# An antibody Fv against a bacterial thioredoxin family protein

An aspartate on a helix of the target, a bacterial thioredoxin family protein, lay among residues from both chains of the starting antibody Fv. Around it were hydrophobic side chains and, further along the site, a charged loop. All the effects described here came from computer-predicted structures assessed at the binding interface, and none was measured.

Target sequence: MLKEINEACLDGFLVHPVAVLIFSSPWCTSCKKLATSLEGLCRRLESRVAFGMCDISANPSIPSKMQVFSVPALIVFKEGREVRRLQGQASEAEISKALEVYL

Starting design: VH: QVQLVQSGAEVKKPGASVKVSCKASGYTFTDFYIHWVRQAPGQGLEWMGWIDPEDGETNYAQKFQGRVTMTRDTSISTAYMELSRLRSDDTAVYYCARSIKIYYGGKYFVFRYWGQGTLVTVSS VL: DIQMTQSPSSLSASVGDRVTITCRASQSITDYLNWYQQKPGKAPKLLIYAADSLRSGVPSRFSGSGSGTDFTLTISSLQPEDFATYYCQQGGSDYVTFGQGTKVEIK

Computed backbone of the complex, before any changes:
């Protein structure tokens, strides 16, 4: 299950050694497909990677400060700094490969 | 491996200054804050301030304002803390510690890595 | 300034006991609270960050809970190597504040 990320918990989420933030909205069918496709990866990596989800309609300030202008989007952070960004639909394999070098 | 290695113990007289070094390795030095924290014998931890090694910006605890100077040398990945006008109650172990810099300016300081500590003794 | 008050200041317990240490902030710090263990002559060691996140390599008998102003560190089954002083620390403001520490002694 992806942790919901809002302003109150954002900085605590970002201090994880590796964190993945997924941007979505309630009306985004492809966001739901992405979240579903990632369930296995999230379970396999939950001790090593913090996975979170930001609803851009409920939390507009977060995508604004991170310059996320469309969903789905995914940002990989290492030690609080963005190291990779994937826009649009991405496969579990593509996301797993993007994370590999930072683990 | 991230390491913070501090300079050796110092003995000083009241009124003198001390400069403690903290050499960082195993990471990009300018990407993280360096904090200084001291601990008097038998006492708790007391935060002194931080330096951003990228631009040299500092933020000092009010108690030490005017007496502490934090600097760095990025060419050798080393941070420094200098405390002036020493008194006997400055006798303490001085630690350096690293925290992340959240890129949009968010602030949450977590100290995963610490130096081994430097004992500074101030006695007449 | 945000004040951090730990309770108790010291305690004695037996191996196998459940130990609870509390930390109260003078104003809300959301979940920006860390716990450290310090043994004599050593630097502090991070155990828990973001109130309840266990640092990799820390034994699972350690856990944290709380948010806002009230936080708890729990050791579910005390071991001989857990003799130490424990500090909470708020880190979500322009400055850092530590609690005064809790010394845990093993009987």
């Amino acid at each position: 299950m992806l942790k919901e990320i809002n302003e109150a918990c954002l900085d605590g989420f970002l201090v994880h050694p590796v964190a993945v933030l997924i941007f979505s909205s309630p009306w985004c069918t492809s966001c739901k497909k992405l979240a579903t496709s990632l369930e296995g990866l999230c379970r396999r990596l939950e001790s090593r990677v913090a996975f979170g989800m930001c609803d851009i309609s409920a939390n507009p300030s977060i995508p604004s400060k991170m310059q996320v202008f469309s969903v789905p989007a995914l940002i990989v952070f290492k030690e609080g700094r963005e190291v990779r960004r994937l826009q649009g639909q991405a496969s579990e394999a593509e996301i797993s490969k993007a994370l590999e070098v930072y683990l | 491996q991230v390491q913070l290695v501090q300079s050796g113990a110092e003995v000083k007289k009241p009124g003198a200054s001390v400069k403690v070094s903290c050499k960082a390795s195993g990471y990009t030095f300018t990407d993280f804050y360096i904090h200084w924290v001291r601990q008097a014998p038998g006492q708790g931890l007391e935060w002194m301030g931080w330096i951003d090694p990228e631009d040299g910006e500092t933020n000092y605890a009010q108690k030490f304002q005017g007496r502490v100077t934090m600097t760095r040398d990025t060419s050798i990945s080393t941070a420094y803390m200098e405390l002036s006008r020493l008194r006997s109650d400055d006798t303490a172990v001085y630690y350096c510690a690293r925290s992340i810099k959240i890129y949009y300016g968010g602030k949450y300081f977590v100290f995963r890595y610490w130096g081994q500590g430097t004992l500074v003794t101030v006695s007449s | 300034d945000i004040q951090m008050t730990q309770s108790p200041s010291s305690l004695s317990a037996s191996v196998g006991d459940r130990v609870t240490i509390t930390c109260r902030a003078s104003q809300s710090i959301t979940d920006y609270l860390n716990w450290y263990q310090q043994k004599p002559g050593k630097a502090p060691k991070l155990l828990i960050y973001a109130a309840d996140s266990l640092r990799s390599g820390v034994p699972s008998r350690f856990s944290g809970s709380g948010s806002g102003t009230d936080f708890t560190l729990t050791i579910s089954s005390l071991q001989p190597e857990d003799f130490a002083t424990y500090y909470c620390q708020q880190g979500g403001s322009d400055y850092v504040t530590f609690g005064q520490g809790t010394k845990v002694e093993i009987k």

Numbering runs sequentially along each chain. Binder residues are marked heavy or light, and all others belong to the target. Each design was made from, and compared with, the best one so far, called the parent.

## Heavy CDR3 and the helix around target D11

The first design combined heavy Y104E with light T30N. Heavy Y104 had packed against target L10, L14 and K65 and hydrogen-bonded to D11, while light T30 only grazed A8. Relative to the parent, the pair was predicted to be highly detrimental to binding. No reliable pose emerged, so there were no new contacts to read. A glutamate near leucines and an aspartate was plausibly a poor fit, though neither swap was tested alone.

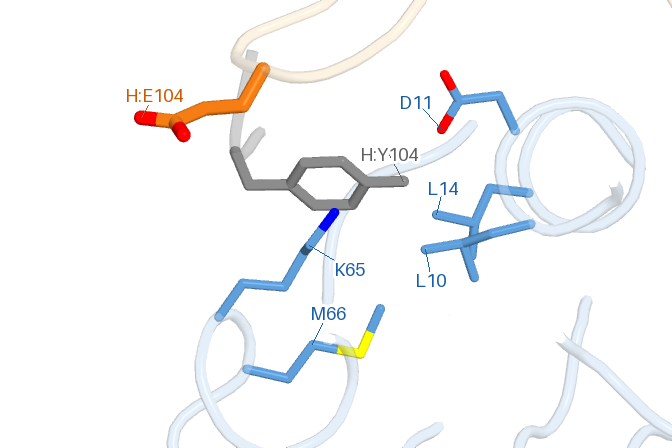
Heavy Y104E laid onto the parent's pose near target L10, D11, L14 and K65, with the old side chain gray, the new one orange and target residues blue. Throughout, dashed lines are the polar contacts of just the one model drawn; the text follows the consensus of the predictions, so the two can differ.

Heavy K101Q removed the charge from a lysine that brushed target G80 and R81. With this swap, the binder's modelled hold loosened. The glutamine stayed just as peripheral. Elsewhere, heavy D31 gained a backbone hydrogen bond to R81, and heavy Y104 lost L10, D11 and L14. Removing a positive charge near an arginine might have seemed helpful, and the local contacts did not explain the decline.

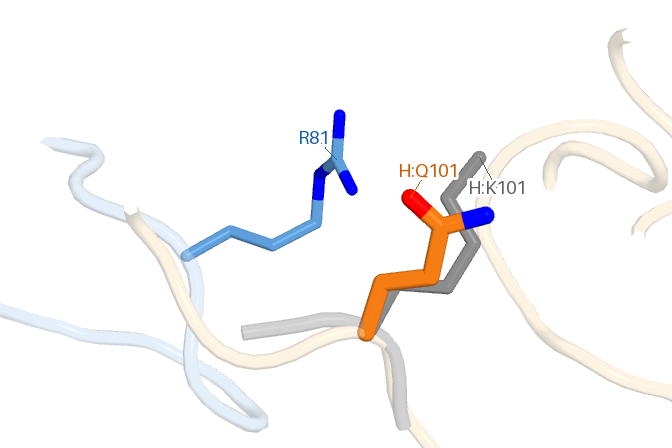
Heavy K101Q beside target R81.

Heavy G106N/R112Y changed a glycine at the fringe of target D11 and an arginine that hydrogen-bonded to the backbone of V15 and lay against P17. This mutant's predicted binding was greatly diminished, and it could not be placed on the target with confidence. Losing the arginine's bond or the glycine's flexibility could have been responsible. The starting design remained the parent.

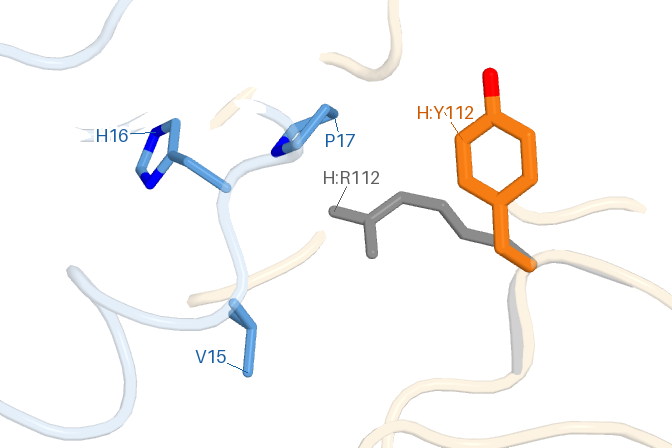
Heavy R112Y laid onto the parent's pose near target V15, H16 and P17.

Heavy I102L reshaped a side chain that had rested against target D11 alone. The swap was expected to raise affinity, and it was carried forward. Leucine kept D11 and also reached L14 and V15, probably because branching further from the backbone suited this hydrophobic patch. Meanwhile heavy Y104 left L10, D11 and L14 for packing on F77 and a hydrogen bond to E82. The contacts it gave up had also vanished with heavy K101Q, so their loss alone was no guide to the outcome.

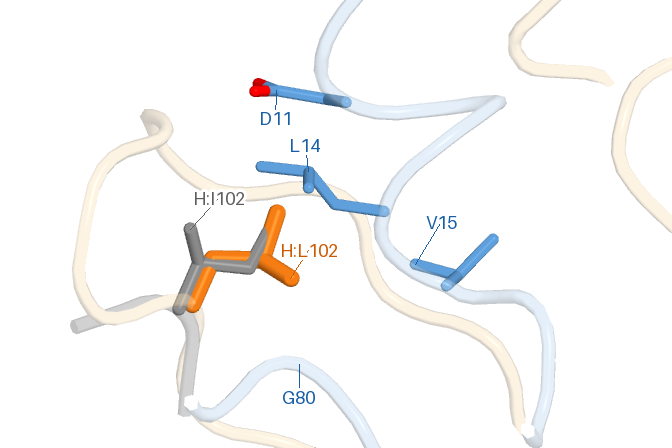
Heavy I102L among target D11, L14, V15 and G80.

## Target V15, P17 and the patch around F77

Heavy R112L replaced the arginine that bonded to the backbone of target V15 and packed on P17. It left the computed hold looser than the parent's. Leucine made no lasting contact, and a backbone hydrogen bond gained between heavy K107 and D11 did not compensate. This position seemed to need arginine's reach and hydrogen-bond donors, both of which leucine lacks.

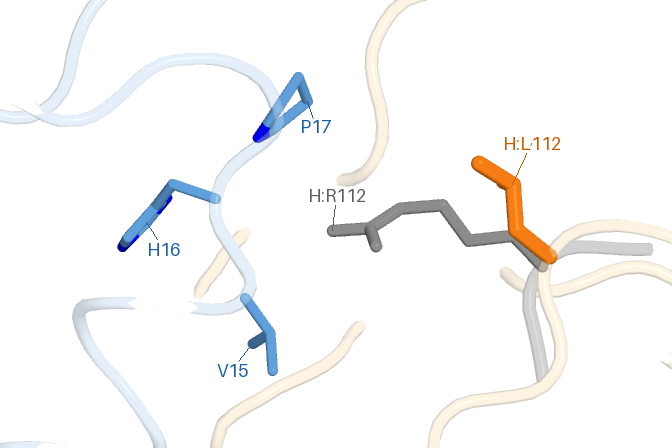
Heavy R112L near target V15, H16 and P17.

Heavy D31E/Y104P/Y108F altered separate parts of the interface. Heavy D31 had held target R81 through packing, a salt bridge and a backbone hydrogen bond. Heavy Y104 had lain on K65, M66 and F77, bonding to E82 and, through backbone, to K65. Heavy Y108 had covered D11, G12 and V15. Together the swaps were predicted to be about neutral for binding, and the parent was kept.

The glutamate retained the packing and salt bridge, the phenylalanine covered the same residues, and the proline lost steady contact. Heavy Y103 picked up L10 and D11, including a hydrogen bond to the aspartate. One tyrosine may thus have made up for the loss of its neighbour.

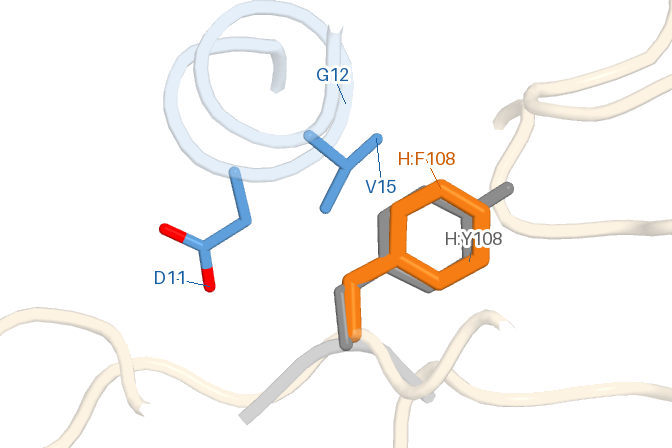
Heavy Y108F over target D11, G12 and V15.

Heavy Y104I/R112F with light Y49V made more of the interface nonpolar. Heavy Y104 had spanned target K65, M66, F77 and E82, heavy R112 had held V15 and P17, and light Y49 had packed on V15 and H16, hydrogen-bonding to the histidine. With these swaps, the predicted hold loosened sharply. Isoleucine kept only K65, phenylalanine kept only P17, and valine scarcely reached its partners. Packing and hydrogen bonds went together, which likely explained the drop without singling out one swap.

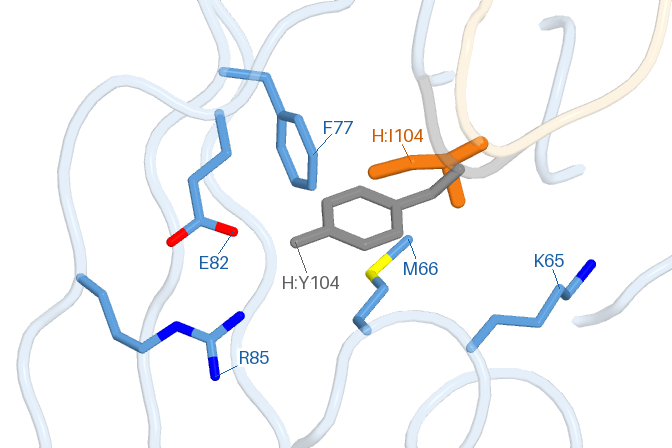
Heavy Y104I facing target K65, M66, F77 and E82.

## Target G80 to E82 and the heavy CDR3 tip

Heavy Y103Q was paired with light T30Y. In the parent, heavy Y103 met the target through a backbone-to-backbone hydrogen bond with G80, and light T30 just skimmed A8. The mutant's computed binding was greatly enhanced, and it became the parent. Glutamine preserved the G80 bond, packed on R81 and hydrogen-bonded to the backbone of E82, while light Y30 still only skimmed A8. A flexible amide suits an exposed backbone edge, so the contacts pointed toward the glutamine, although the swaps were never separated.

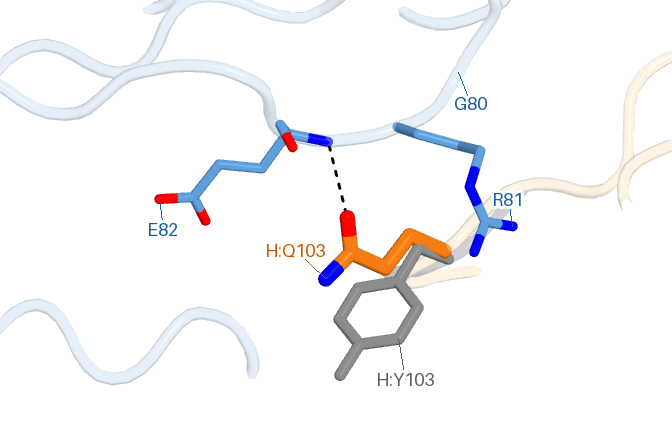
Heavy Y103Q alongside target G80, R81 and E82.

In heavy Y104N/G106N/Y108M, the outgoing residues were the tyrosine on target K65, M66, F77 and E82, the glycine near D11, and the tyrosine over D11, G12 and V15. The combination was expected to lower affinity. Both asparagines hydrogen-bonded to D11, and methionine covered the same residues as heavy Y108 had. Among other shifts, heavy K101 came close to the like-charged R81. The added bonds to D11 apparently did not repay the loss of the patch around F77.

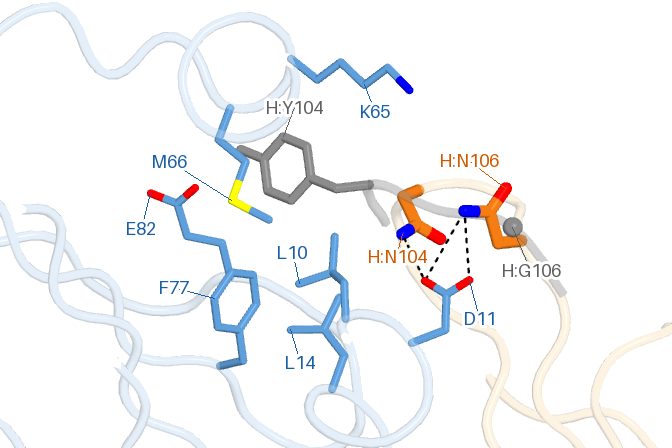
Heavy Y104N/G106N near target D11, L14, K65, M66 and F77.

Heavy F32Y/Y104N came with light D31W. Heavy F32 had rested on target E79, heavy Y104 had occupied the F77 patch, and light D31 had hardly reached A8. These swaps left the modelled hold far looser than the parent's. Yet each made new contacts: heavy Y32 hydrogen-bonded to E79, heavy N104 bonded to D11 and touched L14, and light W31 packed on K3 and C9. Leaving the F77 patch was again a possible cost, though the bulky tryptophan could also have contributed.

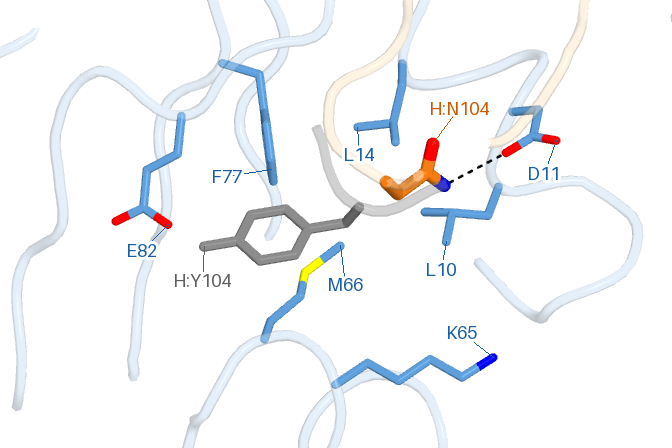
Heavy Y104N between target L10, D11 and L14 and target K65, M66 and F77.

Heavy G106W put the largest side chain in place of the glycine at the edge of target D11. It was predicted to be strongly detrimental to binding relative to the parent. Tryptophan packed on L10, D11, L14 and K65, but heavy Y104 lost F77. The ring may have crowded the loop, or the backbone may have needed a shape that glycine adopts most easily. Either reading fit the declines in both designs with asparagine here.

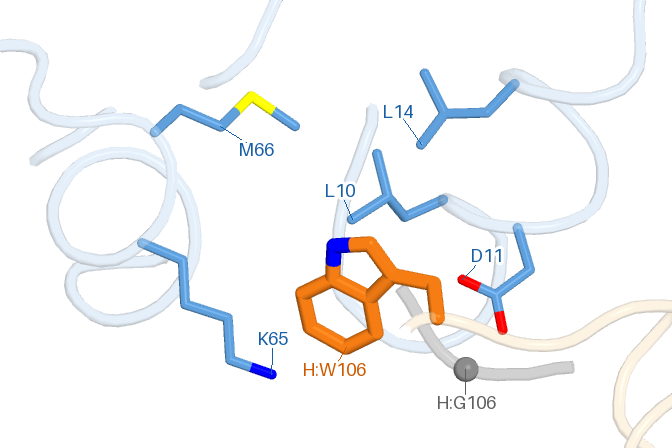
Heavy G106W against target L10, D11, L14 and K65.

Heavy I100P/Q103R was joined by light S53I. Heavy I100 had bridged target V15 and E79, heavy Q103 had engaged G80, R81 and E82, and light S53 had no steady partner. With these swaps, the computed hold loosened. Proline lost V15, arginine kept only the backbone bond to G80, and isoleucine found no partner. Heavy R112 gained a salt bridge to E79, but the lost contacts seemed to matter more. An arginine beside R81 may also have been repelled.

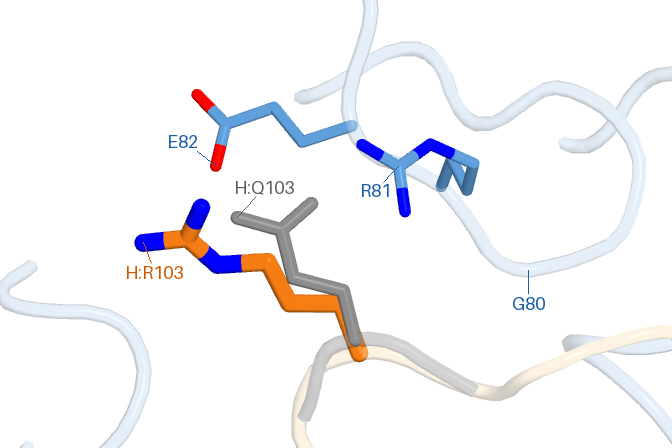
Heavy Q103R near target G80, R81 and E82.

## Around target D11, V15 and E79

Heavy Y104F/Y108D took the hydroxyl from the tyrosine bonded to target E82 and put an acid in place of the one covering D11, G12 and V15. Predicted binding for this mutant was much diminished. Phenylalanine still packed on K65, M66 and F77 but could not bond to E82. Aspartate lost G12 and sat against D11 and V15, where charge repulsion and poor hydrophobic cover were likely costs. The share owed to the missing hydroxyl remained unknown.

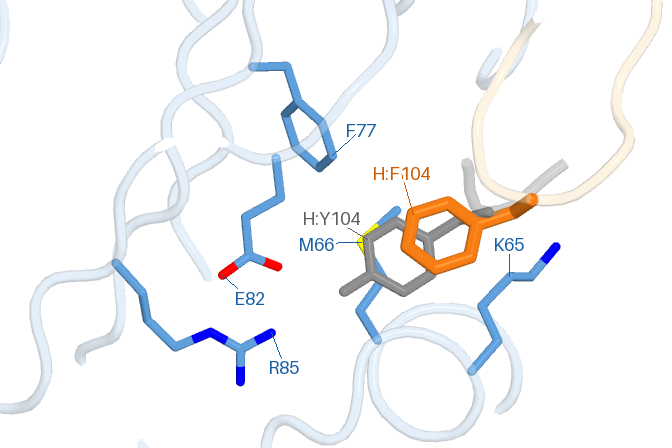
Heavy Y104F against target K65, M66, F77 and E82.

Heavy F32Y/P53A was combined with light Y32K. Heavy F32 had packed on target E79, heavy P53 had no stable contact, and light Y32 had lain on D11 and hydrogen-bonded to the backbone of A8. The set was expected to raise affinity, and all three swaps passed into the parent.

Light K32 gave up the A8 bond for a salt bridge with D11, heavy Y32 added a hydrogen bond to E79, and heavy A53 stayed out of contact. Light Y30 also packed on A8, and light S53 bonded to H16. Better partners for the target's acids offered a plausible reason, but heavy F32Y had also appeared in a much poorer design, and no swap could be credited alone.

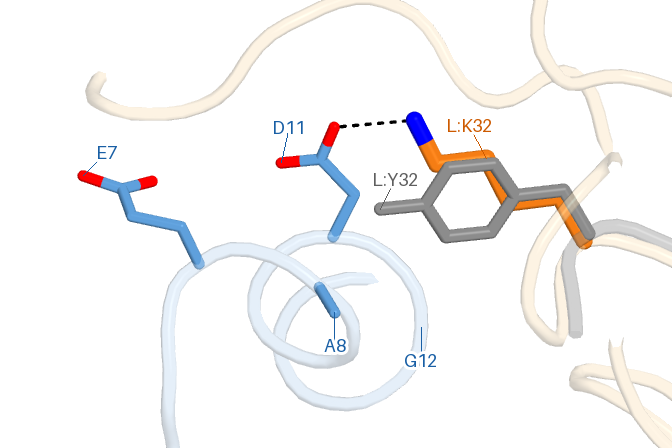
Light Y32K near target A8, D11 and G12.

Heavy I100V/K107E with light K32F changed the isoleucine spanning target V15 and E79, a lysine on the margin of D11, and the lysine salt-bridged to D11. They left the predicted hold looser than the parent's. The shorter valine lost V15, glutamate stayed marginal, and phenylalanine packed on D11 and G12 without a salt bridge. The contacts of light Y30 with A8 and light S53 with H16 also disappeared. Less positive charge near D11 and less cover for V15 probably both counted.

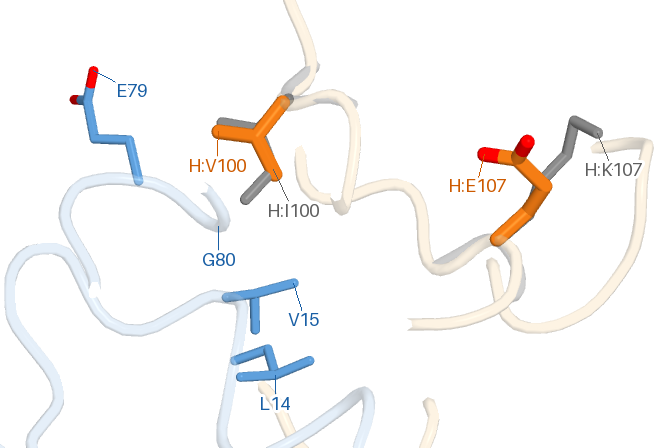
Heavy I100V/K107E, with target L14, V15, E79 and G80.

## The whole interface

The best design carried heavy F32Y/P53A/I102L/Y103Q and light T30Y/Y32K. It had a confidently modelled interface and was predicted to bind far better than the start.

Final design: VH: QVQLVQSGAEVKKPGASVKVSCKASGYTFTDYYIHWVRQAPGQGLEWMGWIDAEDGETNYAQKFQGRVTMTRDTSISTAYMELSRLRSDDTAVYYCARSIKLQYGGKYFVFRYWGQGTLVTVSS VL: DIQMTQSPSSLSASVGDRVTITCRASQSIYDKLNWYQQKPGKAPKLLIYAADSLRSGVPSRFSGSGSGTDFTLTISSLQPEDFATYYCQQGGSDYVTFGQGTKVEIK

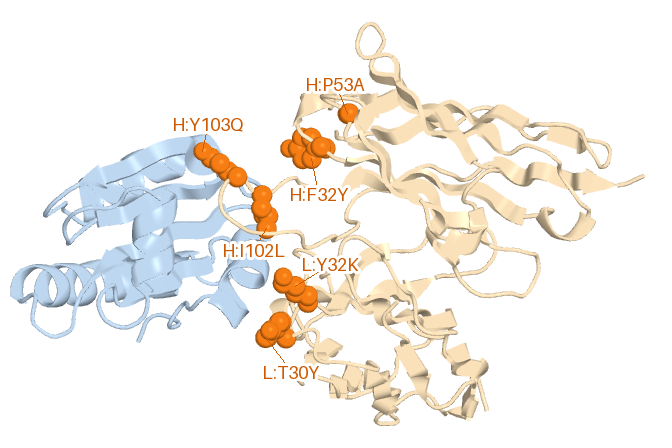
The final complex, with the target pale blue, the binder pale orange and side chains that differ from the start as orange spheres.

The predictions favored hydrophobic cover for target L14 and V15, with leucine at heavy 102, isoleucine at heavy 100, an aromatic ring at heavy 108 and tyrosine at light 49. Tyrosine at heavy 104 suited the F77 patch and E82, though one design tolerated proline there while heavy 103 was still tyrosine.

Around this core, they favored well-placed polar partners: glutamine at heavy 103 for the E82 backbone, arginine at heavy 112 for the V15 backbone, lysine at light 32 for D11, heavy Y32 and R98 for E79, and an acid at heavy 31 beside R81. Much of this rested on combined swaps, and the firmest evidence supported heavy L102, R112, G106 and K101, each tested alone. The models argued against bulk at heavy 106, acids facing D11, shorter side chains over V15, and nonpolar replacements for the arginine at heavy 112.